Antibody Fv variants against a DsrE/DsrF-like protein

The target is a DsrE/DsrF-like family protein from Thermoplasmatales, possibly one domain of it. The site spans several strands and their neighbouring helices and loops, mixing charged and hydrophobic side chains. All structures and binding outcomes here are computed predictions, and none comes from an assay.

Target sequence: MHNVIVNGNDFEKMNLILKQIKNLRDAMPDGNIEIVFTRSAVKALLKNYENIDKINDLIKSGIKFFACENSLKELKIDKSELAENIGTVRAGVMEIVEKQELGYSYLQL

Starting Fv: VH: QVQLQQSGPRLVRPSQTLSLTCAISGDSVSSGYVAWSWIRQSPSRGLEWLGRTYYDDSWYNDYAVSVKSRITVNPDTSRNQFTLQLNSVTPEDTALYYCARTPNSKRYPPGDPFDYWGQGTLVTVSS VL: QSALTQPASVSGSPGQSITISCTGTSSDVIFPNDVNWYQQHPDKAPKVLLYEVQFRPSGVSSRFSGSKSGNTASLTISGLQAEDQADYHCSSFGLGNTVVFGGGTKLTVL

Computed backbone of the complex, before any changes:
Amino acid sequence: MHNVIVNGNDFEKMNLILKQIKNLRDAMPDGNIEIVFTRSAVKALLKNYENIDKINDLIKSGIKFFACENSLKELKIDKSELAENIGTVRAGVMEIVEKQELGYSYLQL
Amino acid sequence: QVQLQQSGPRLVRPSQTLSLTCAISGDSVSSGYVAWSWIRQSPSRGLEWLGRTYYDDSWYNDYAVSVKSRITVNPDTSRNQFTLQLNSVTPEDTALYYCARTPNSKRYPPGDPFDYWGQGTLVTVSS
Amino acid sequence: QSALTQPASVSGSPGQSITISCTGTSSDVIFPNDVNWYQQHPDKAPKVLLYEVQFRPSGVSSRFSGSKSGNTASLTISGLQAEDQADYHCSSFGLGNTVVFGGGTKLTVL
Repeated sequence: MHNVIVNGNDFEKMNLILKQIKNLRDAMPDGNIEIVFTRSAVKALLKNYENIDKINDLIKSGIKFFACENSLKELKIDKSELAENIGTVRAGVMEIVEKQELGYSYLQL
Repeated sequence: QVQLQQSGPRLVRPSQTLSLTCAISGDSVSSGYVAWSWIRQSPSRGLEWLGRTYYDDSWYNDYAVSVKSRITVNPDTSRNQFTLQLNSVTPEDTALYYCARTPNSKRYPPGDPFDYWGQGTLVTVSS
Repeated sequence: QSALTQPASVSGSPGQSITISCTGTSSDVIFPNDVNWYQQHPDKAPKVLLYEVQFRPSGVSSRFSGSKSGNTASLTISGLQAEDQADYHCSSFGLGNTVVFGGGTKLTVL
């Protein structure tokens, strides 16, 4: 079973990031895929994100999405603004380090 | 080296409040990287997570829906312990109660398992 | 009813392999891929066997392995031994940042 931890950090690239995440899901239907968004990319995890339905479809396919809390704080976004079924991590970079220590492959999108 | 030592009454009457304490050694209740939970076990429902407390620039709680209206989990930093308070108990609250730790968690929800458990306290709710 | 369904009991003979399933049967289970497994001997607290579906803590035998497919996680015990006779519990996450346990499985060896 493949284990992949993915970072996205640029909201302006979100359409491409989400397309590549879907391509990854399609390439590994049973793979364990975790997404950690940092910096401006956390805005795609908000209830009011224009394409939140694409995120919801990916979650239904078994992909886990996490927002970096340090990024939310920097952008003055409260956790209550996050969409349903979105997790958080205090520091996105530390989650990436810890998952790589467990043998996850790392992708920057 | 982390140890969780439970204390509290073993018999509680219906409609009263069940109160249990979990004393921590080898770690701190205010550690910013761990969460502290209460879990109970009964023959009819098996293991049931009740709730937790954790510190992240402030104190937070999460509670199971089934007990949310009746439960409080509080830290006590001066004694390095945390408590369970379950109000308005009925005989269906009779169970073996455990406290437990989730380690190294900077995630919500936490991904890590319960790695240290208290010894368990059998609490009977009976008139 | 539990949001995670396990068989009530499973049995096997020494040396055999057995599998215990844990299925998310409710929309209340959010992260089905974050399944933890616990072993519990009589009169003892549960002990971690596997976390995040397949990872073993230090000191857990490689005879214990985990996998998932869809909404079902599986614990496999190979080379079954008498000491494996115990209760086995799965856990995952529910709505509102909650933790849910399966109903538990009693494993009988012979």

Numbering is sequential along each chain and follows no antibody scheme. Binder residues carry VH or VL, and unprefixed residues belong to the target. Each mutant is made from and compared with the parent sequence, the best design so far.

1. VL F55→R replaces a CDR-L2 ring that rests against L102 and Y104. In the modelled complex, this mutant binds about as favorably as the parent sequence, which is kept. Arginine still reaches L102, but its contact with Y104 is gone, as is the VL E52 hydrogen bond to that residue. Neither seems essential.

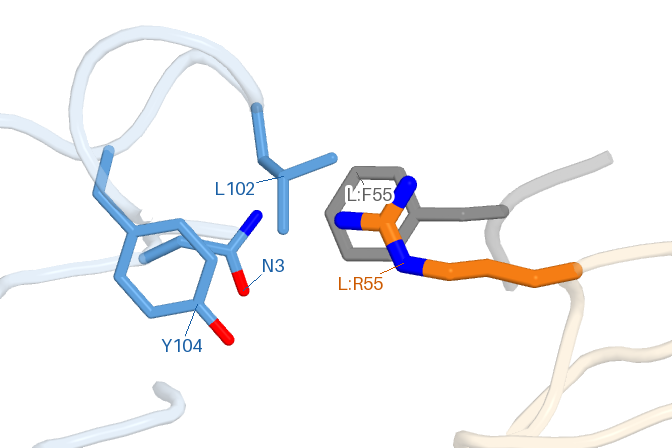
VL F55→R near target L102 and Y104, with the old side chain gray, the new one orange and target residues blue. Each close-up shows one of several predicted models, with close polar atoms joined by dashes; some don't hold up in repeat predictions, and the text doesn't count them.

2. VH D56→E lengthens a CDR-H2 acid that pairs with K79 and lies near the like-charged E69. Taken on its own, it is predicted to be roughly neutral and is not kept. Glutamate adds packing and a salt bridge with R90, though continued repulsion from E69 and greater flexibility may limit the benefit.

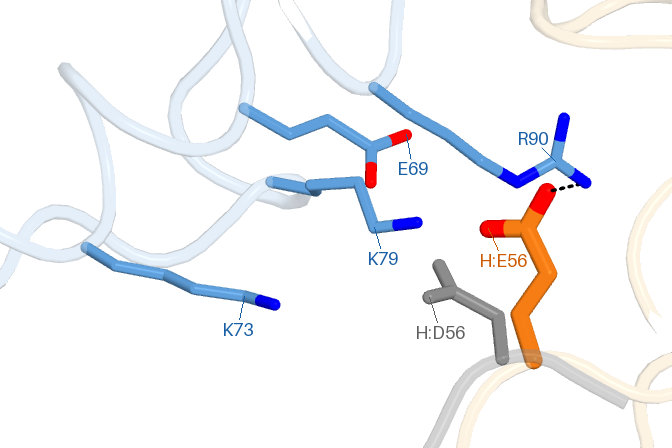
VH D56→E with target E69, K79 and R90.

3. VH Y55→D changes a CDR-H2 tyrosine with no lasting target contact. The computed entry reads essentially no change, so the parent sequence stays. The binder shifts on the target, but aspartate finds no steady partner either.

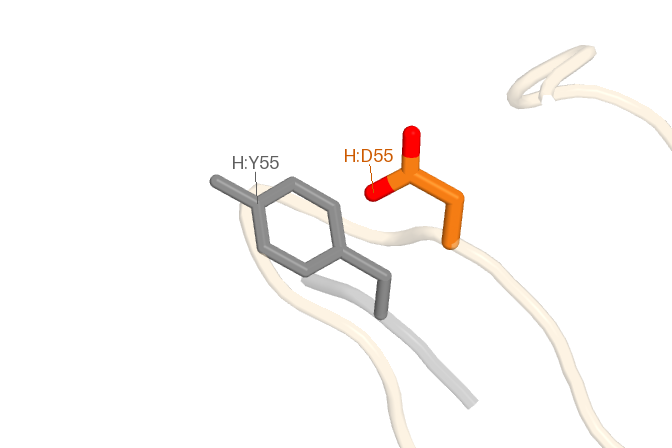
VH Y55→D, with no target residue near enough to draw.

4. VH P109→Y and VL I30→L come together. The CDR-H3 proline only grazes G87, while the CDR-L1 isoleucine lies against N85. The binder bearing both is predicted to outperform the parent sequence and replaces it. Tyrosine lies against K64 and F66, and leucine reaches I59 as well as N85. Elsewhere, VH Y33 gains packing and a hydrogen bond with E69, and VL F93 meets N85. Fuller surface coverage probably helps, but neither substitution can be credited alone.

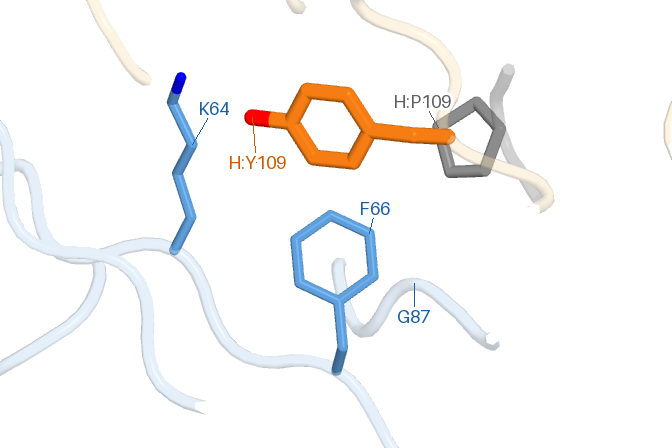
VH P109→Y with target K64, F66 and G87.

5. VH Y109→L removes the ring covering K64 and F66. This mutant is predicted to bind less favorably than the parent sequence, so tyrosine stays. Leucine keeps F66 but trades K64 for I86 and G87. The VH D57 salt bridge to K73 disappears, as do the VL F93 and VL N97 contacts with N85. A broad ring may span K64 and F66 better than a branched chain.

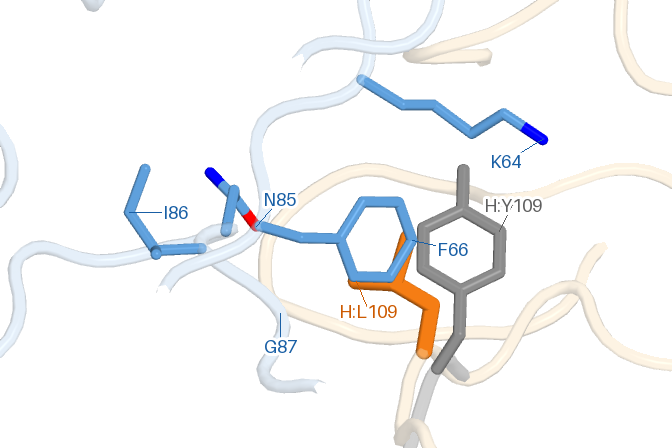
VH Y109→L with target K64, F66, I86 and G87.

6. VH Y33→K is paired with VH R107→L. The CDR-H1 tyrosine contacts E69 and R90, hydrogen bonding to the former and to the latter's backbone. The CDR-H3 arginine forms salt bridges with E34 and E95 and lies across F66 and V89, near K99. Taken together, the substitutions are predicted to disfavor binding strongly and are dropped. No reliable placement on the target emerges, so new contacts cannot be read. Losing either set of polar interactions could be responsible.

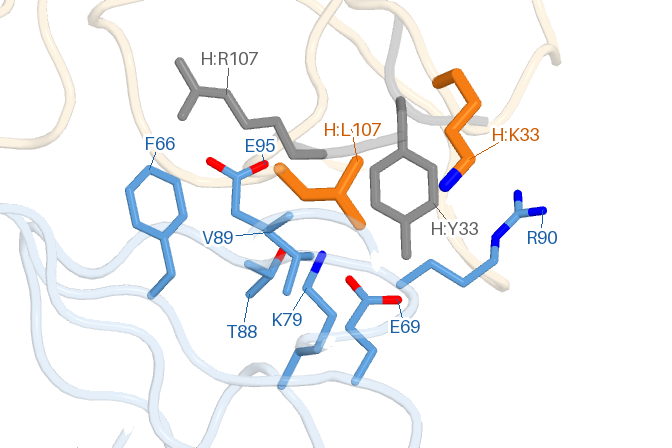
VH Y33→K and VH R107→L overlaid on the parent's pose, with target F66, E69, R90 and E95.

7. VH R107→K puts another cation in place of the arginine that bridges E34 and E95. The predicted entry is no real change from the parent sequence, and arginine stays. Lysine loses E34 but keeps the E95 salt bridge and the packing against F66 and V89. One salt bridge from a long, positive side chain may suffice.

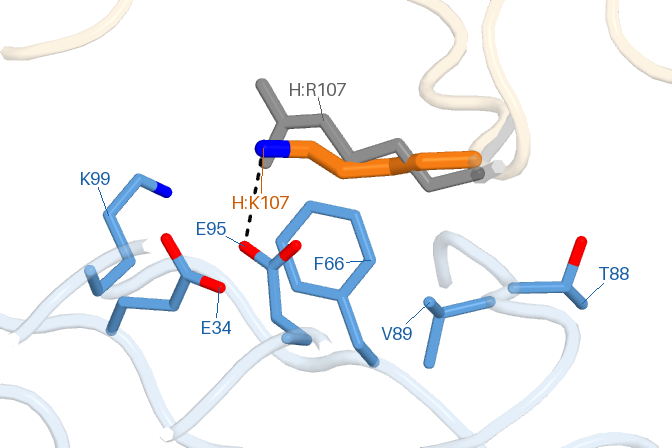
VH R107→K with target E34, F66, V89 and E95.

8. VL P32→L replaces a CDR-L1 proline that has no persistent contact with the target. The binder bearing it is predicted to outperform the parent sequence and is carried forward. Leucine makes no steady contact either, VL D34 loses its salt bridge to K64, and VL K68 approaches the like-charged R25. These contacts do not explain the gain, though a change in loop shape might.

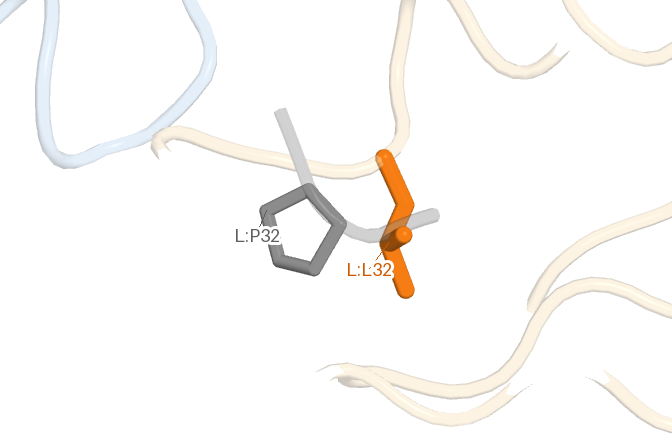
VL P32→L, with no target residue within drawing range.

9. VH Y108→F accompanies VL Q54→A. The CDR-H3 tyrosine shares a backbone hydrogen bond with T88, and the CDR-L2 glutamine touches M1. In the computed complex, the mutant binds about as favorably as the parent sequence, and neither substitution is kept. The T88 bond survives, alanine leaves M1, and VL D34 settles against K64. The tyrosine hydroxyl looks dispensable in this pairing.

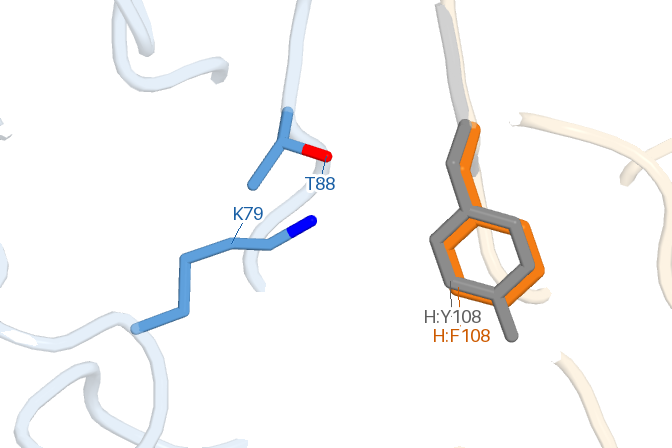
VH Y108→F with target K79 and T88.

10. VL F93→A removes a CDR-L3 ring that sits against N85. Taken on its own, it is predicted to favor binding strongly, and it enters the parent sequence. Alanine has no steady target contact, but VH Y33 now packs against V89 and VH K106 against R90. Removing bulk may let the VH loops seat more closely.

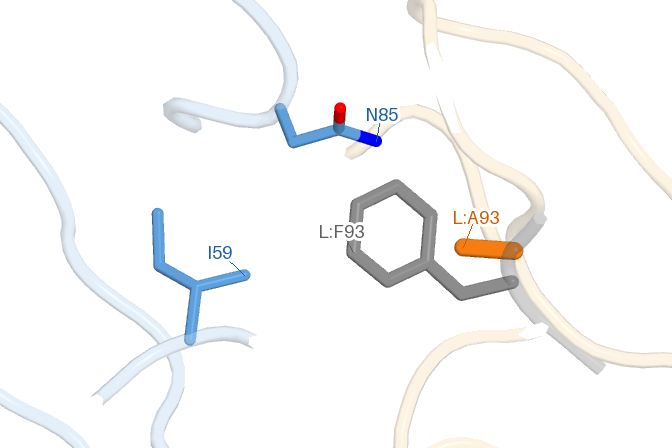
VL F93→A with target I59 and N85.

11. VH R107→F and VH Y108→F alter neighbours in CDR-H3. The arginine pairs with E34 and E95 over F66 and V89, and the tyrosine's backbone bonds to T88. The computed entry is a large regression from the parent sequence, which stands. The F66 and V89 packing and the T88 bond persist, but both salt bridges go, along with the packing gained in mutant 10. Since VH Y108→F is tolerated in mutant 9, the lost charge is the likelier cause, although it is not tested alone.

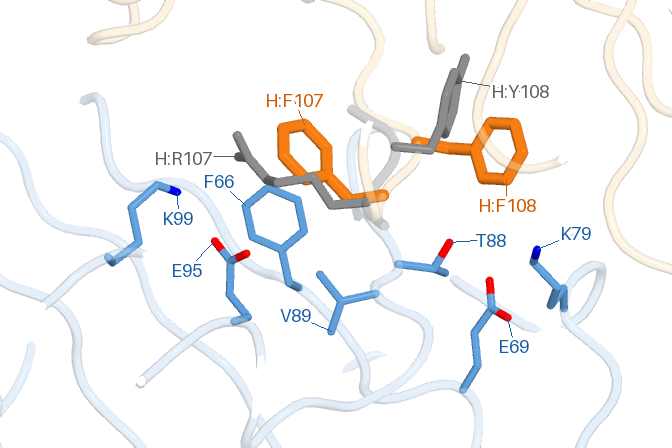
VH R107→F and VH Y108→F with target F66, T88, V89 and E95.

12. VH Y109→E comes with VL L95→T. The tyrosine covers K64 and F66, while the CDR-L3 leucine only brushes K60 and N85. The binder bearing both is predicted to fall far short of the parent sequence and is set aside. Glutamate touches the same two residues and forms a salt bridge with K64, but VL E52 loses its own bridge to that lysine and VL Q54 leaves M1. Threonine just skims N85. Placing a charge against F66 merely to exchange salt bridges may be costly, though the threonine could also contribute.

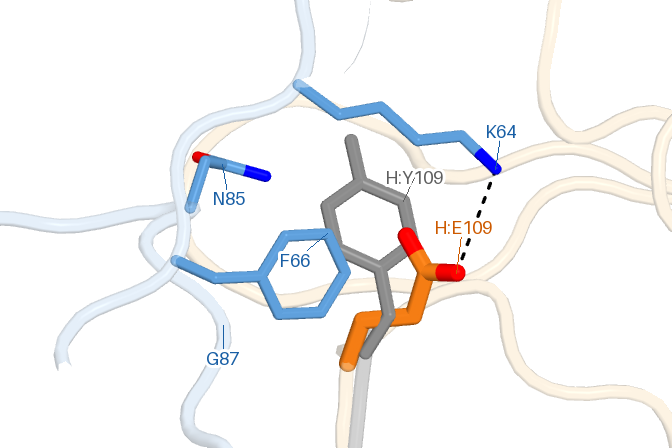
VH Y109→E with target K64 and F66.

13. VL G96→K adds a side chain where the CDR-L3 backbone hydrogen bonds to N85. The mutant is expected to bind about as favorably as the parent sequence, so glycine stays. The bond holds and lysine leans on E84 without forming a salt bridge, which suggests spare room but little to gain.

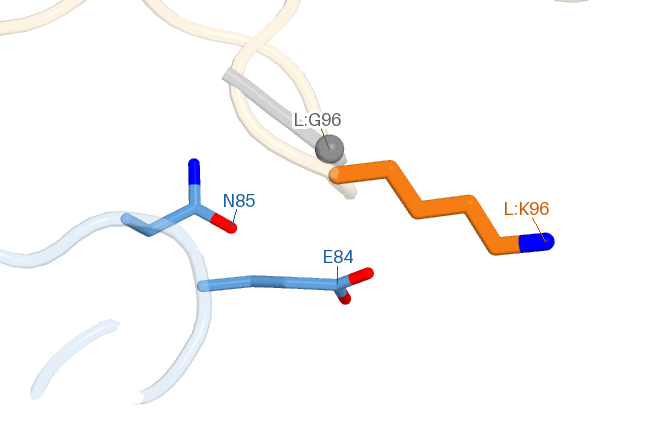
VL G96→K with target E84 and N85.

14. VH R107→Y is combined with VL N33→A. The arginine bridges E34 and E95, and the CDR-L1 asparagine touches G62 and hydrogen bonds to its backbone. Taken as a pair, they are predicted to disfavor binding and are not kept. Tyrosine covers F66 and V89 and alanine still touches G62, but the two salt bridges and the hydrogen bond vanish. VH K106 trades its R90 packing for a salt bridge with E98, and VL D34 pairs with K64. These gains apparently fail to compensate, and either substitution may contribute to the decline.

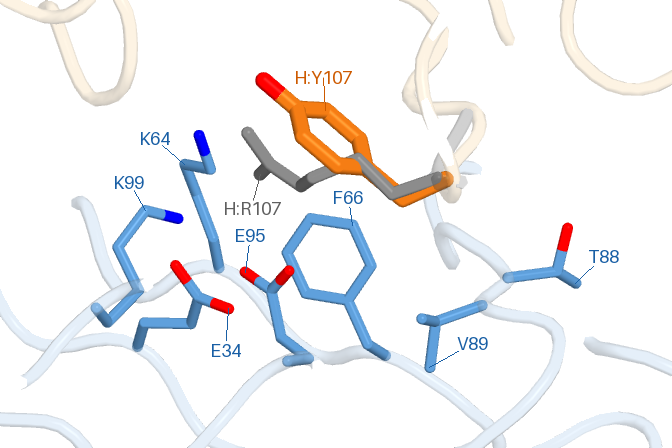
VH R107→Y with target E34, F66, V89 and E95.

15. VH D57→E extends the CDR-H2 acid paired with K73. The predicted entry is much the same as for the parent sequence, which is retained. The salt bridge persists, probably because the flexible lysine accommodates either length.

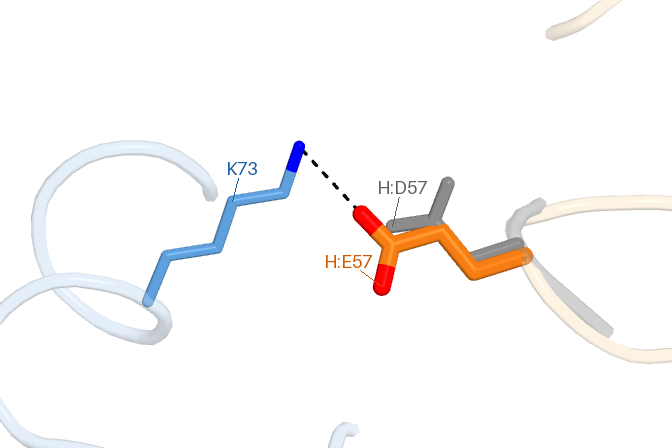
VH D57→E with target K73.

16. VH Y108→H puts a smaller, more polar ring on the residue whose backbone bonds to T88. The binder bearing it is predicted to underperform the parent sequence, so tyrosine stays. Histidine only grazes G87 and T88, the backbone bond is lost, and VH K106 no longer packs against R90. Since phenylalanine preserves that bond, a larger, less polar ring may hold the loop in register.

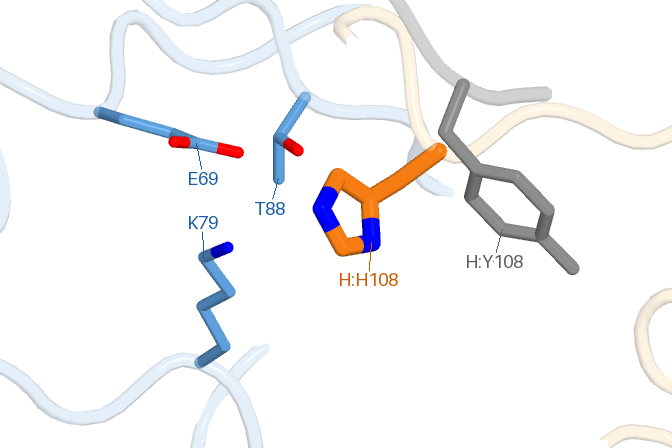
VH Y108→H with target E69, K79 and T88.

The best design in the series is mutant 10, which carries VH P109→Y, VL I30→L, VL P32→L and VL F93→A. Its predicted binding ranks far above that of the starting Fv, and its interface is modelled with confidence.

Final Fv: VH: QVQLQQSGPRLVRPSQTLSLTCAISGDSVSSGYVAWSWIRQSPSRGLEWLGRTYYDDSWYNDYAVSVKSRITVNPDTSRNQFTLQLNSVTPEDTALYYCARTPNSKRYYPGDPFDYWGQGTLVTVSS VL: QSALTQPASVSGSPGQSITISCTGTSSDVLFLNDVNWYQQHPDKAPKVLLYEVQFRPSGVSSRFSGSKSGNTASLTISGLQAEDQADYHCSSAGLGNTVVFGGGTKLTVL

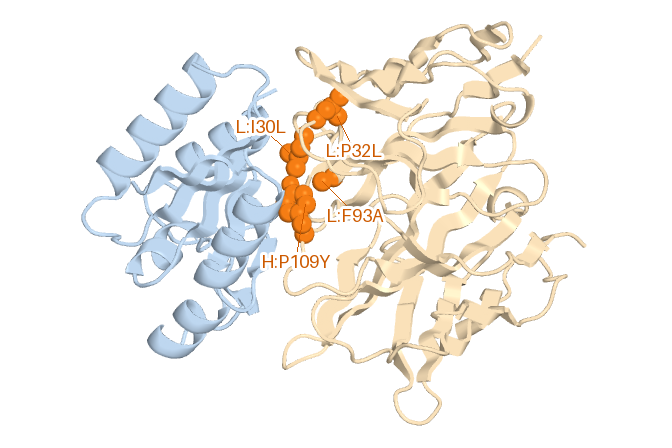
The whole final complex, with the target pale blue, the binder pale orange and side chains that differ from the start as orange spheres.

Against this target, the predictions favor an interface centred on CDR-H3. VH 107 suits a long cation, arginine or lysine, that crosses F66 and V89 to reach E95. VH 108 suits tyrosine, or probably phenylalanine, with its backbone bonded to T88, and VH 109 suits tyrosine over K64 and F66. Around this core, the best model places VH Y33 against E69 and R90 and VL L30 against I59 and N85. Acids of either length at VH 56 and VH 57 pair with K79 and K73, respectively.

The predictions also favor alanine over phenylalanine at VL 93 and leucine over proline at VL 32, although neither preferred residue steadily touches the target. They argue against histidine at VH 108 and leucine at VH 109. On the less direct evidence of paired substitutions, they also disfavor an uncharged residue at VH 107 and an acid at VH 109.